The target is a DRTGG domain-containing protein.

Target sequence: MKVDEVAKLIDGIILSGKNLLDKIDVKTAFAADLMSDVLAYVESDNNDVILITGITNPQIVRTAEMLDIPVIIVARGKTVPKETINLADEKGIIIISTKNIVFTTSGILYTNGIKPAKIKPRGESTSSC

Starting binder sequence: QRFLTKKMKRFFRKAFEKFLRKVEENPSEEEINEAFDEFLDDMADFMDEIEHRFGGGDDEDEIFDQALDFMRRVKRQYRRLLRRRRRQ

The predicted pose of the binder on its target:
């Protein structure tokens, strides 16, 4: 699925990476509101993953870059600081804002063919949850 | 805060040493990927502890930036190992 199609499905506003919308295909999604959860559950090479989150500070962009995640969806219509948008443009990461809550966003994408992202096998040294 | 900085750097050093031990002596591509994923799990545990301790704010953000800087340096080593393996 092309990212411009994703944005249309979720009534999203493109905040960064507008020149990449027709160049990146996404297949899977993962939702998390803690950076530790993103690192704990997503594999190190995720060039087709959407991260769905409520996190808006620049660290979420750096975390997505660390994992090679190309797309971030910010749910609940949260204001994304210009610093975060600028960093995402610099890194070639697309940010889409939607007024939908995380569940609705995930449900729309899932019913339109986006699958759950691969989850790292949990070893004994990972999550404390 | 100075005590936390020393503790953080000790943790980073230990996590990196553990990564290096797992990739010594001609590792396979699978072993390189597993070592890096395990390194990220160790860093996720560290970031989870910081999230519980600070609950947001400027101090947490600075610690996260330092952790992300460190992870980026380790990722460069990971990429070098992969390139070397793939040439063989």
């Amino acid at each position: 699925m092309k990212v411009d199609e994703v944005a249309k499905l979720i009534d999203g506003i493109i905040l960064s990476g507008k020149n990449l919308l027709d160049k990146i295909d996404v297949k899977t999604a993962f939702a998390a509101d803690l950076m530790s959860d993103v690192l704990a559950y997503v594999e190190s090479d995720n060039n087709d993953v959407i991260l769905i989150t409520g996190i808006t500070n620049p660290q979420i962009v750096r975390t997505a870059e660390m994992l090679d995640i190309p797309v971030i969806i910010v749910a609940r219509g949260k204001t994304v600081p210009k610093e975060t948008i600028n960093l995402a443009d610099e890194k070639g990461i697309i940010i889409i804002s939607t007024k939908n809550i995380v569940f609705t966003t995930s449900g729309i994408l899932y019913t339109n063919g986006i699958k759950p992202a691969k989850i790292k096998p949990r070893g004994e040294s990972t999550s404390s949850c | 805060q100075r005590f936390l900085t020393k503790k953080m750097k000790r943790f980073f050093r230990k996590a990196f040493e553990k990564f290096l031990r797992k990739v010594e002596e001609n590792p396979s591509e699978e072993e390189i990927n597993e070592a890096f994923d395990e390194f990220l799990d160790d860093m996720a545990d560290f970031m989870d502890e910081i999230e519980h301790r600070f609950g947001g704010g400027d101090d947490e953000d600075e610690i996260f930036d330092q952790a992300l800087d460190f992870m980026r340096r380790v990722k460069r080593q990971y990429r070098r190992l992969l390139r070397r393996r793939r040439r063989q």

All structures and binding effects described here were predicted by computation, not measured.

## Trial 1: E38Q and Y78D

Against the target, the E38Q/Y78D variant was predicted to perform far worse than the starting design. Binder Glu38 had made no steady contact, and binder Tyr78 had only grazed target Ser44, yet the variant could not be placed with confidence. Those contacts do not explain so large a loss. The starting design remained the best design so far.

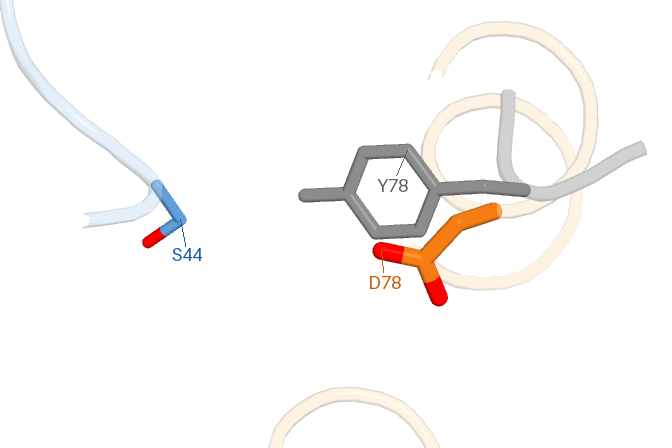
Y78D beside target Ser44, with the old side chain in gray, the new one in orange and the target in blue. Dashes in these pictures mark polar contacts in a single prediction; the text follows the consensus of the predictions, so the two can differ.

## Trial 2: D61E

D61E in the binder gave predicted binding about on par with the best design so far. On helix 3, binder Asp61 had rested against target Gln59, while the longer glutamate only brushed target Asn57 and Gln59. Close packing here therefore seemed to matter little. The change was not kept.

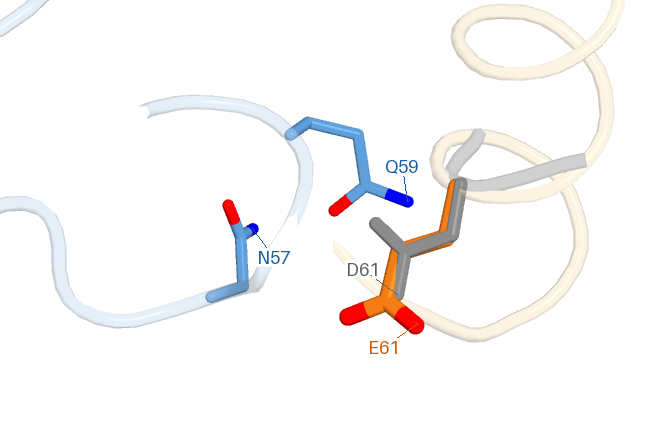
D61E with target Asn57 and Gln59.

## Trial 3: D37N and L68A

On this prediction, D37N with L68A made binding weaker. Binder Asp37 had hydrogen-bonded to target Ser44, whereas asparagine found no lasting partner. Binder Leu68 had lain against target Gln59 and Arg62, and the smaller alanine met target Met66 in a shifted pose.

Binder Asp61 gained a salt bridge to target Arg62, but binder Asp69 lost its own, and binder Met71 left target Leu39. The leucine's bulk may have helped seat helix 3, though either change could have been responsible. Neither was kept.

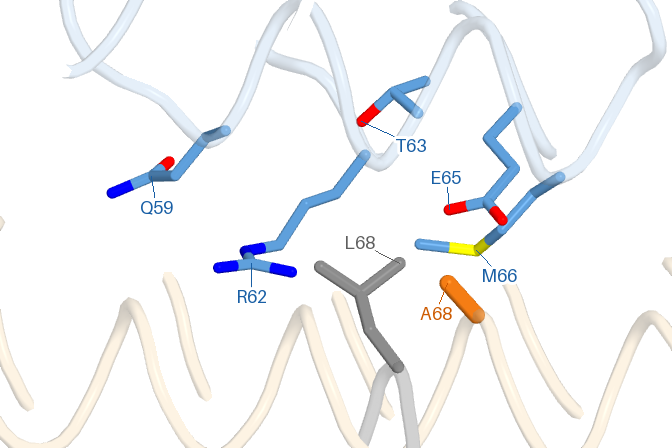
L68A with target Gln59, Arg62, Thr63, Glu65 and Met66.

## Trial 4: A44F and E51Q

For the A44F/E51Q variant, the modelled interface bound far worse, and the pair was dropped. On helix 2, binder Ala44 had fitted against target Leu39 and Ala40, where a phenyl ring may lack room. Binder Glu51 had hydrogen-bonded to the backbone of target Met35 and Ser36 and to that serine's hydroxyl, a role a neutral amide may fill less well than a carboxylate. No reliable pose emerged to support either explanation.

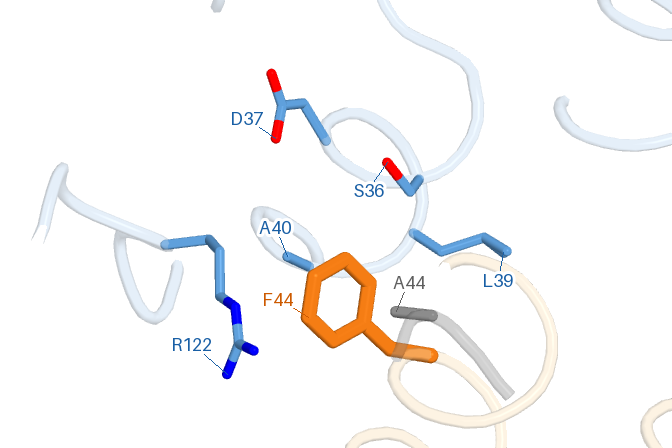
A44F with target Ser36, Asp37, Leu39, Ala40 and Arg122.

## Trial 5: F36P and L68R

The F36P/L68R variant performed far worse against the target in the prediction and was set aside. Binder Phe36 had touched target Ser44, and binder Leu68 had covered target Gln59 and Arg62; the variant's placement was uncertain. Proline could have disrupted helix 2, and the new arginine could have been repelled by target Arg62.

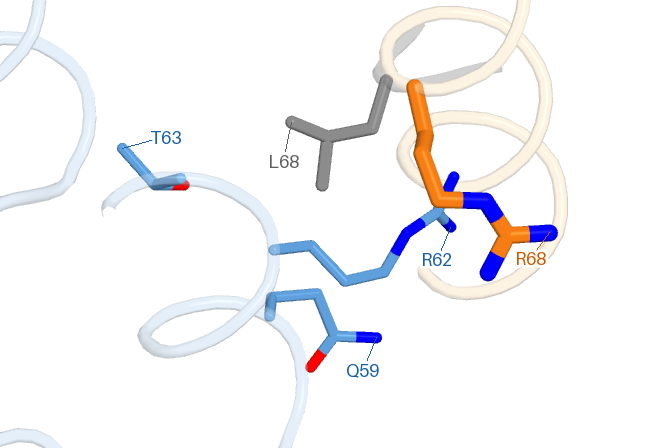
L68R laid onto the earlier design's pose, with target Gln59, Arg62 and Thr63.

## Trial 6: F36Q, L40N and D61H

F36Q, L40N and D61H made what was predicted to be a far poorer binder, and none was kept. Binder Leu40 had nestled against target Ser44 and Met66, but asparagine held neither. Binder Gln36 barely reached target Ser44, while binder His61 preserved the contact with target Gln59. Binder Lys75 also lost its hydrogen bond to the backbone of target Glu65. Turning neighbouring hydrophobic side chains polar was a plausible cause.

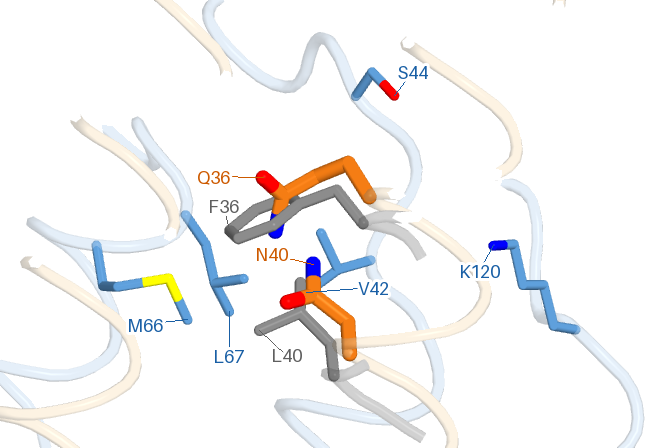
L40N and F36Q with target Val42, Ser44, Met66, Leu67 and Lys120.

## Trial 7: L40V and K75D

As computed, L40V with K75D weakened binding, so both were discarded. Binder Val40 touched target Leu39 in place of Ser44 and Met66. Binder Lys75 had formed a salt bridge with target Asp68 and hydrogen bonds to the backbone of target Glu65 and Met66. Aspartate kept none of these, as expected of an acid facing a carboxylate and backbone carbonyls. Elsewhere, binder Asp37 lost its hydrogen bond to target Ser44, while binder Asp61 gained one to target Asn57.

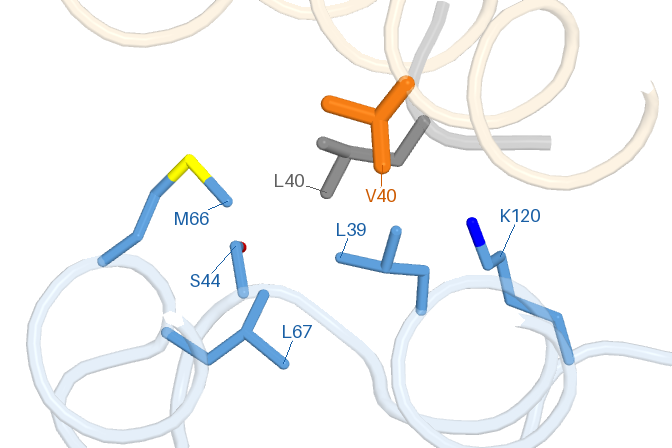
L40V with target Leu39, Ser44, Met66, Leu67 and Lys120.

## Trial 8: E51L and K75L

With E51L and K75L, the interface was predicted to bind far worse, and neither was carried forward. Leucine's side chain can supply neither the hydrogen bonds of binder Glu51 around target Ser36 nor the salt bridge of binder Lys75 to target Asp68. Removing polar anchors from both helices may explain why no dependable pose was found.

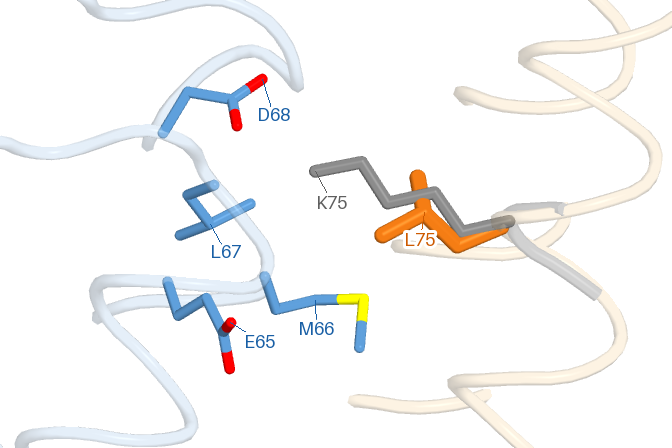
K75L laid onto the earlier design's pose, with target Glu65, Met66, Leu67 and Asp68.

## Trial 9: L40V, L68N and Y78H

Against the target, the L40V/L68N/Y78H variant was computed to perform far worse than the best design so far and was dropped. Binder Val40 lay against target Leu39 and Met66, and binder His78 lost the tyrosine's faint contact with target Ser44. Binder Asn68 stayed against target Arg62 and added hydrogen bonds to target Gln59 and Thr63. These may not have repaid the cost of burying a polar amide, although the changes could not be judged separately.

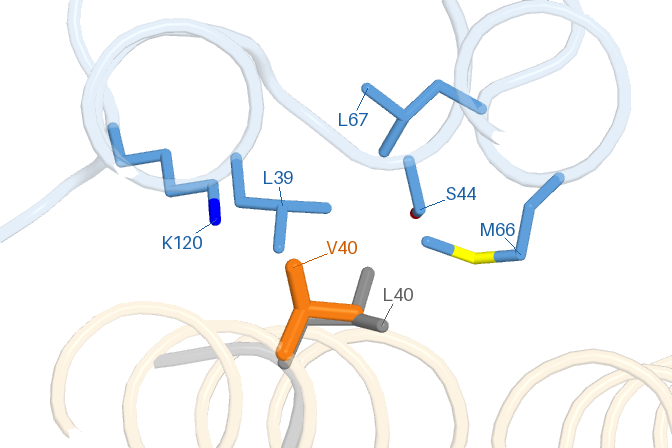
L40V among target Leu39, Ser44, Met66, Leu67 and Lys120.

## Trial 10: L40A and R72E

L40A and R72E in the binder left predicted binding about level with the best design so far. Binder Ala40 gave up the leucine's packing and merely skimmed target Leu39 and Lys120. Binder Arg72 had sat near the like charge of target Lys91. Glutamate there paired with target Arg62 and touched target Met66, but approached another like charge, target Glu65. A gain may have offset a loss, or both changes may have mattered little. Neither was kept.

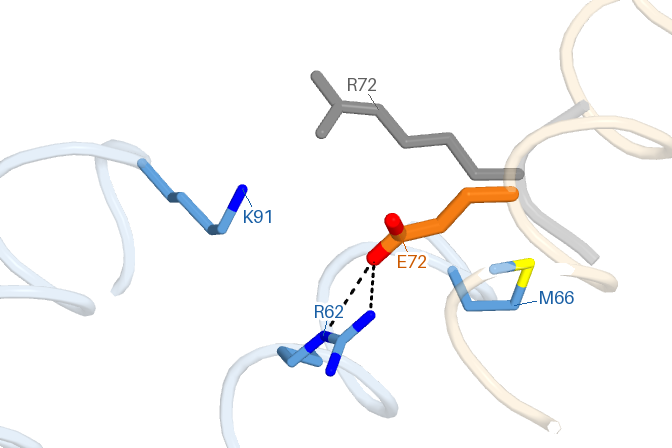
R72E with target Arg62, Met66 and Lys91.

## Trial 11: D37V and D65P

On this prediction, D37V and D65P made binding weaker, and they were not retained. At binder position 37, valine traded the hydrogen bond to target Ser44 for packing against target Val42 and Ser44. Binder Asp65 had hydrogen-bonded to target Gln59 and paired with target Arg62, whereas proline only grazed that glutamine. Binder Asp69 lost its bridge to target Arg62 too, suggesting that proline had disturbed this stretch of helix 3.

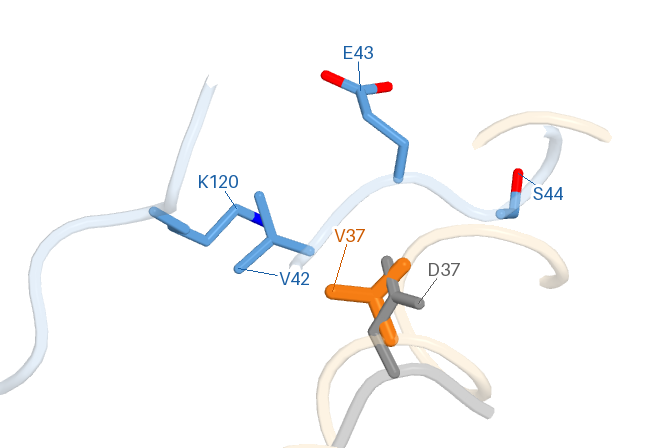
D37V with target Val42, Glu43, Ser44 and Lys120.

## Trial 12: L40I, A44E and E51I

For the L40I/A44E/E51I variant, the computed interface bound far worse, and the set was dropped. No trustworthy pose was obtained. Binder Glu44 may have forced a charge against target Leu39 and Ala40, while binder Ile51 had no side-chain group to hydrogen-bond with target Ser36. The effect of binder Ile40, replacing a leucine beside target Met66, could not be separated.

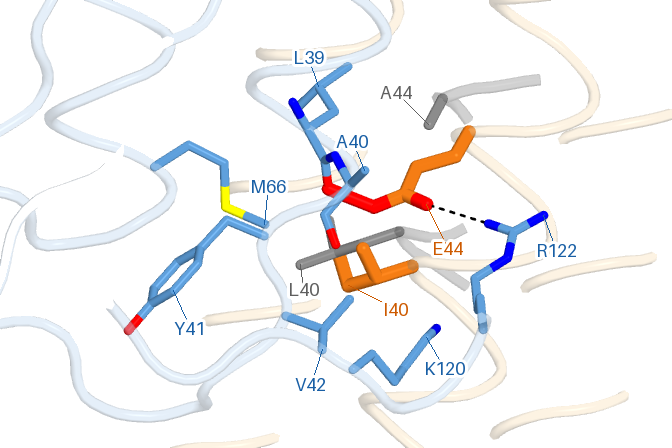
A44E and L40I with target residues including Leu39, Ala40, Met66 and Lys120.

## Trial 13: E51I, L68E and R79K

The E51I/L68E/R79K variant was predicted to perform far worse against the target and was discarded. Its position could not be settled. E51I again removed the carboxylate that held target Ser36, and L68E put a charge where leucine had covered target Gln59 and Arg62. R79K looked mildest, since it preserved the positive charge that had paired with target Asp68.

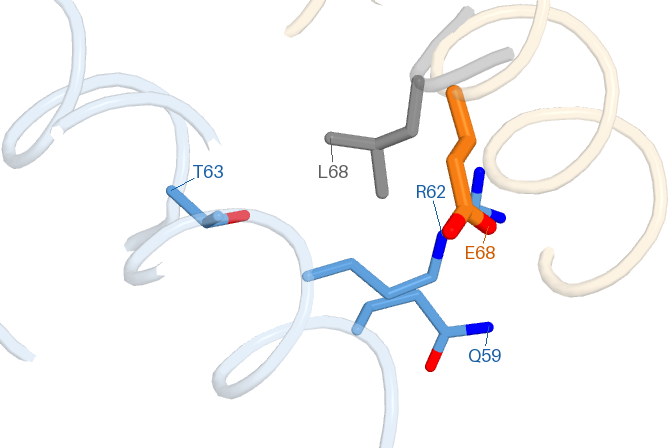
L68E laid onto the earlier design's pose, with target Gln59, Arg62 and Thr63.

## Trial 14: A44Y, E51S and M71L

A44Y, E51S and M71L gave a far poorer predicted binder than the best design so far, and none was kept. Without a credible pose, the reasons stayed tentative. Binder Tyr44 may have crowded target Leu39 and Ala40, and binder Ser51 was probably too short to reach target Ser36. Binder Met71 had spanned target Leu39 and Met66, which a branched leucine might fit differently.

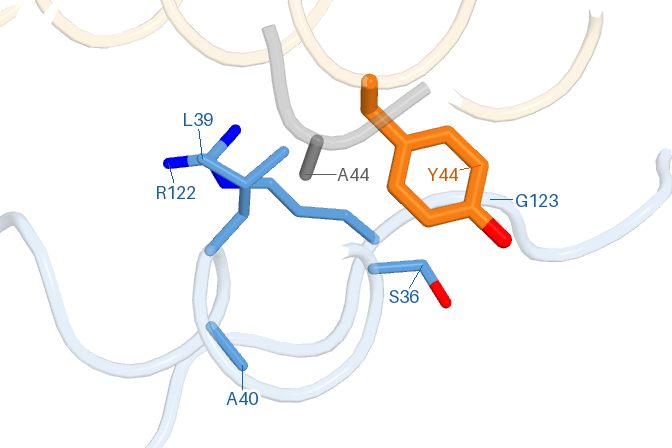
A44Y with target Ser36, Leu39, Ala40, Arg122 and Gly123.

## Trial 15: L40Q, K75V and R79Y

As modelled, L40Q, K75V and R79Y made binding far weaker and were set aside. Binder Lys75 and Arg79 had both paired with target Asp68, and neither replacement carried a charge. Glutamine also made binder position 40 polar where leucine had met target Met66. Either loss might explain why the variant could not be reliably positioned.

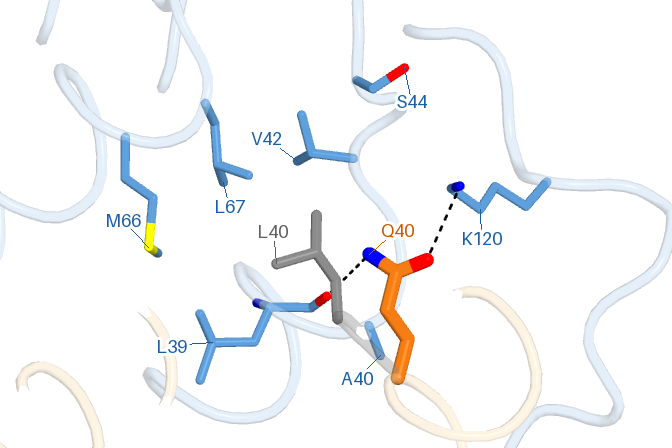
L40Q with target residues including Leu39, Ser44, Met66 and Leu67.

## Trial 16: F36I and D48E

With F36I and D48E, the interface was expected to bind far worse, and the pair was dropped. Binder Phe36 had leaned on target Ser44, and binder Asp48 had only just reached target Ser36. These modest contacts do not account for the variant's lack of a convincing pose, though beta-branched isoleucine may have suited helix 2 poorly.

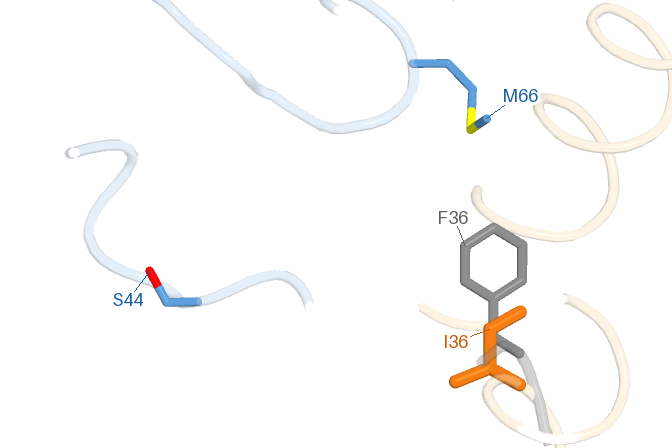
F36I with target Ser44 and Met66.

## Trial 17: N33R and D48A

Against the target, the N33R/D48A variant was predicted to perform better than the best design so far. Binder Asn33 had lacked a steady partner, but the longer, positive arginine lay against target Asp45 and formed a salt bridge with it. Binder Tyr78 gained a hydrogen bond to the same aspartate. Binder Ala48, like its predecessor, only brushed target Ser36.

The contacts pointed to the new hold on target Asp45, but removing the acid at binder position 48 may also have helped. Both changes were carried forward.

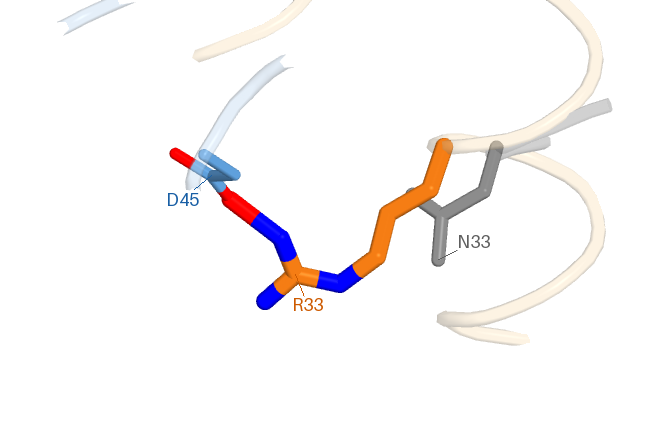
N33R with target Asp45.

## Trial 18: F36W, F64M and L68Y

F36W, F64M and L68Y made a better predicted binder than the best design so far, and all were carried forward. Binder Trp36 rested on target Met66, where phenylalanine had met target Ser44, and binder Leu40 moved from target Met66 to Leu67. Binder Met64 touched target Gln59 instead of Met35. Binder Tyr68 kept the packing against target Gln59 and Arg62, extended it to target Thr63 and hydrogen-bonded to that threonine.

Binder Asn68 had also bonded to target Thr63 in trial 9, so any benefit of tyrosine probably involved its broad ring as well. No change was isolated, and the gain came despite lost contacts between binder Asp45 and target Arg122 and between binder Glu51 and target Leu34.

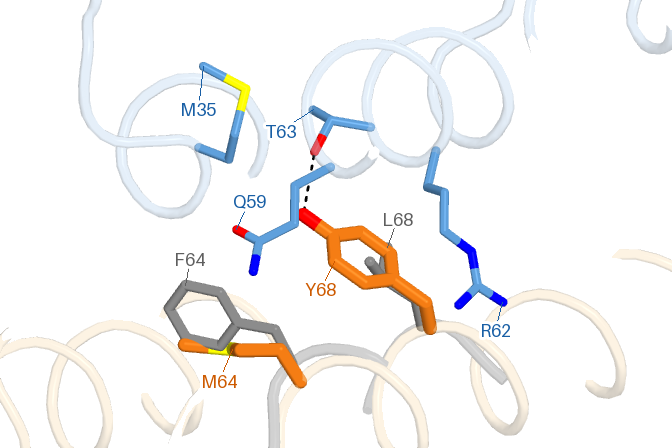
L68Y and F64M with target Met35, Gln59, Arg62 and Thr63.

## Trial 19: D41V

On this prediction, D41V made binding stronger, and it was kept. Binder Asp41 had paired with target Lys120 in the starting design, but by now it only skimmed target Ala40 and Lys120. Valine sat snugly against both, plausibly because a small hydrophobic side chain suits alanine's methyl group and lysine's aliphatic stem. Binder Asp37 meanwhile exchanged a backbone hydrogen bond to target Lys120 for a salt bridge, giving that lysine an acidic partner.

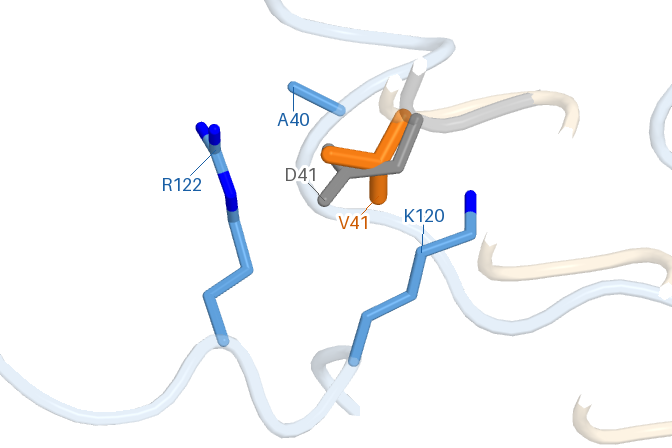
D41V with target Ala40, Lys120 and Arg122.

## The final design

The best design overall carried N33R, F36W, D41V, D48A, F64M and L68Y. It was predicted to bind far better than the starting design, with a confidently modelled interface.

Final binder sequence: QRFLTKKMKRFFRKAFEKFLRKVEENPSEEEIREAWDEFLVDMADFMAEIEHRFGGGDDEDEIMDQAYDFMRRVKRQYRRLLRRRRRQ

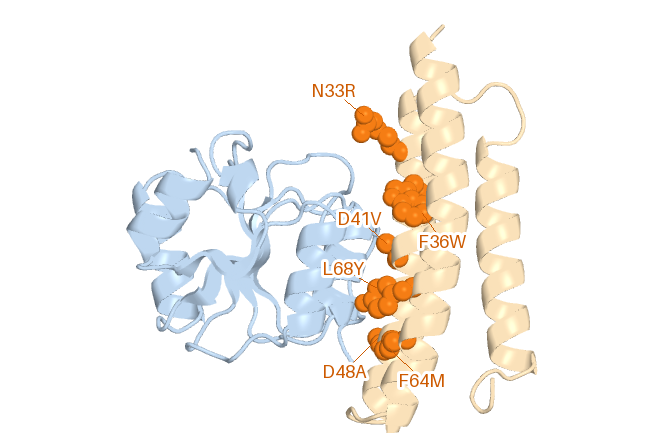
The whole final complex, with the target in pale blue, the binder in pale orange and side chains that differ from the start as orange spheres.

## What this target wants from a binder

The predictions favored a hydrophobic centre. On helix 2, binder Trp36 and Leu40 covered target Met66 and Leu67, while binder Val41, Ala44 and Met47 covered target Leu39 and Ala40. On helix 3, binder Met71 spanned target Leu39 and Met66, and binder Met64 and aromatic Tyr68 lay around target Gln59. Only the valine's benefit was shown by a single change.

Around that centre, they favored matched polar groups: binder Arg33 and Tyr78 for target Asp45, binder Asp37 for target Ser44 and Lys120, and binder Glu51 for target Ser36. Acids at binder positions 65 and 69 met target Arg62, and binder Lys75 met target Asp68 and the nearby backbone.

They disfavored variants with bulk or charge at binder position 44, polar amides at 40, small or charged residues at 68, proline within the helices, or replacements of binder Glu51, Lys75 or Tyr78. Each of these came with other changes, so the cautions are firmest where the pattern recurred, as with losing binder Ala44, Glu51 or Lys75.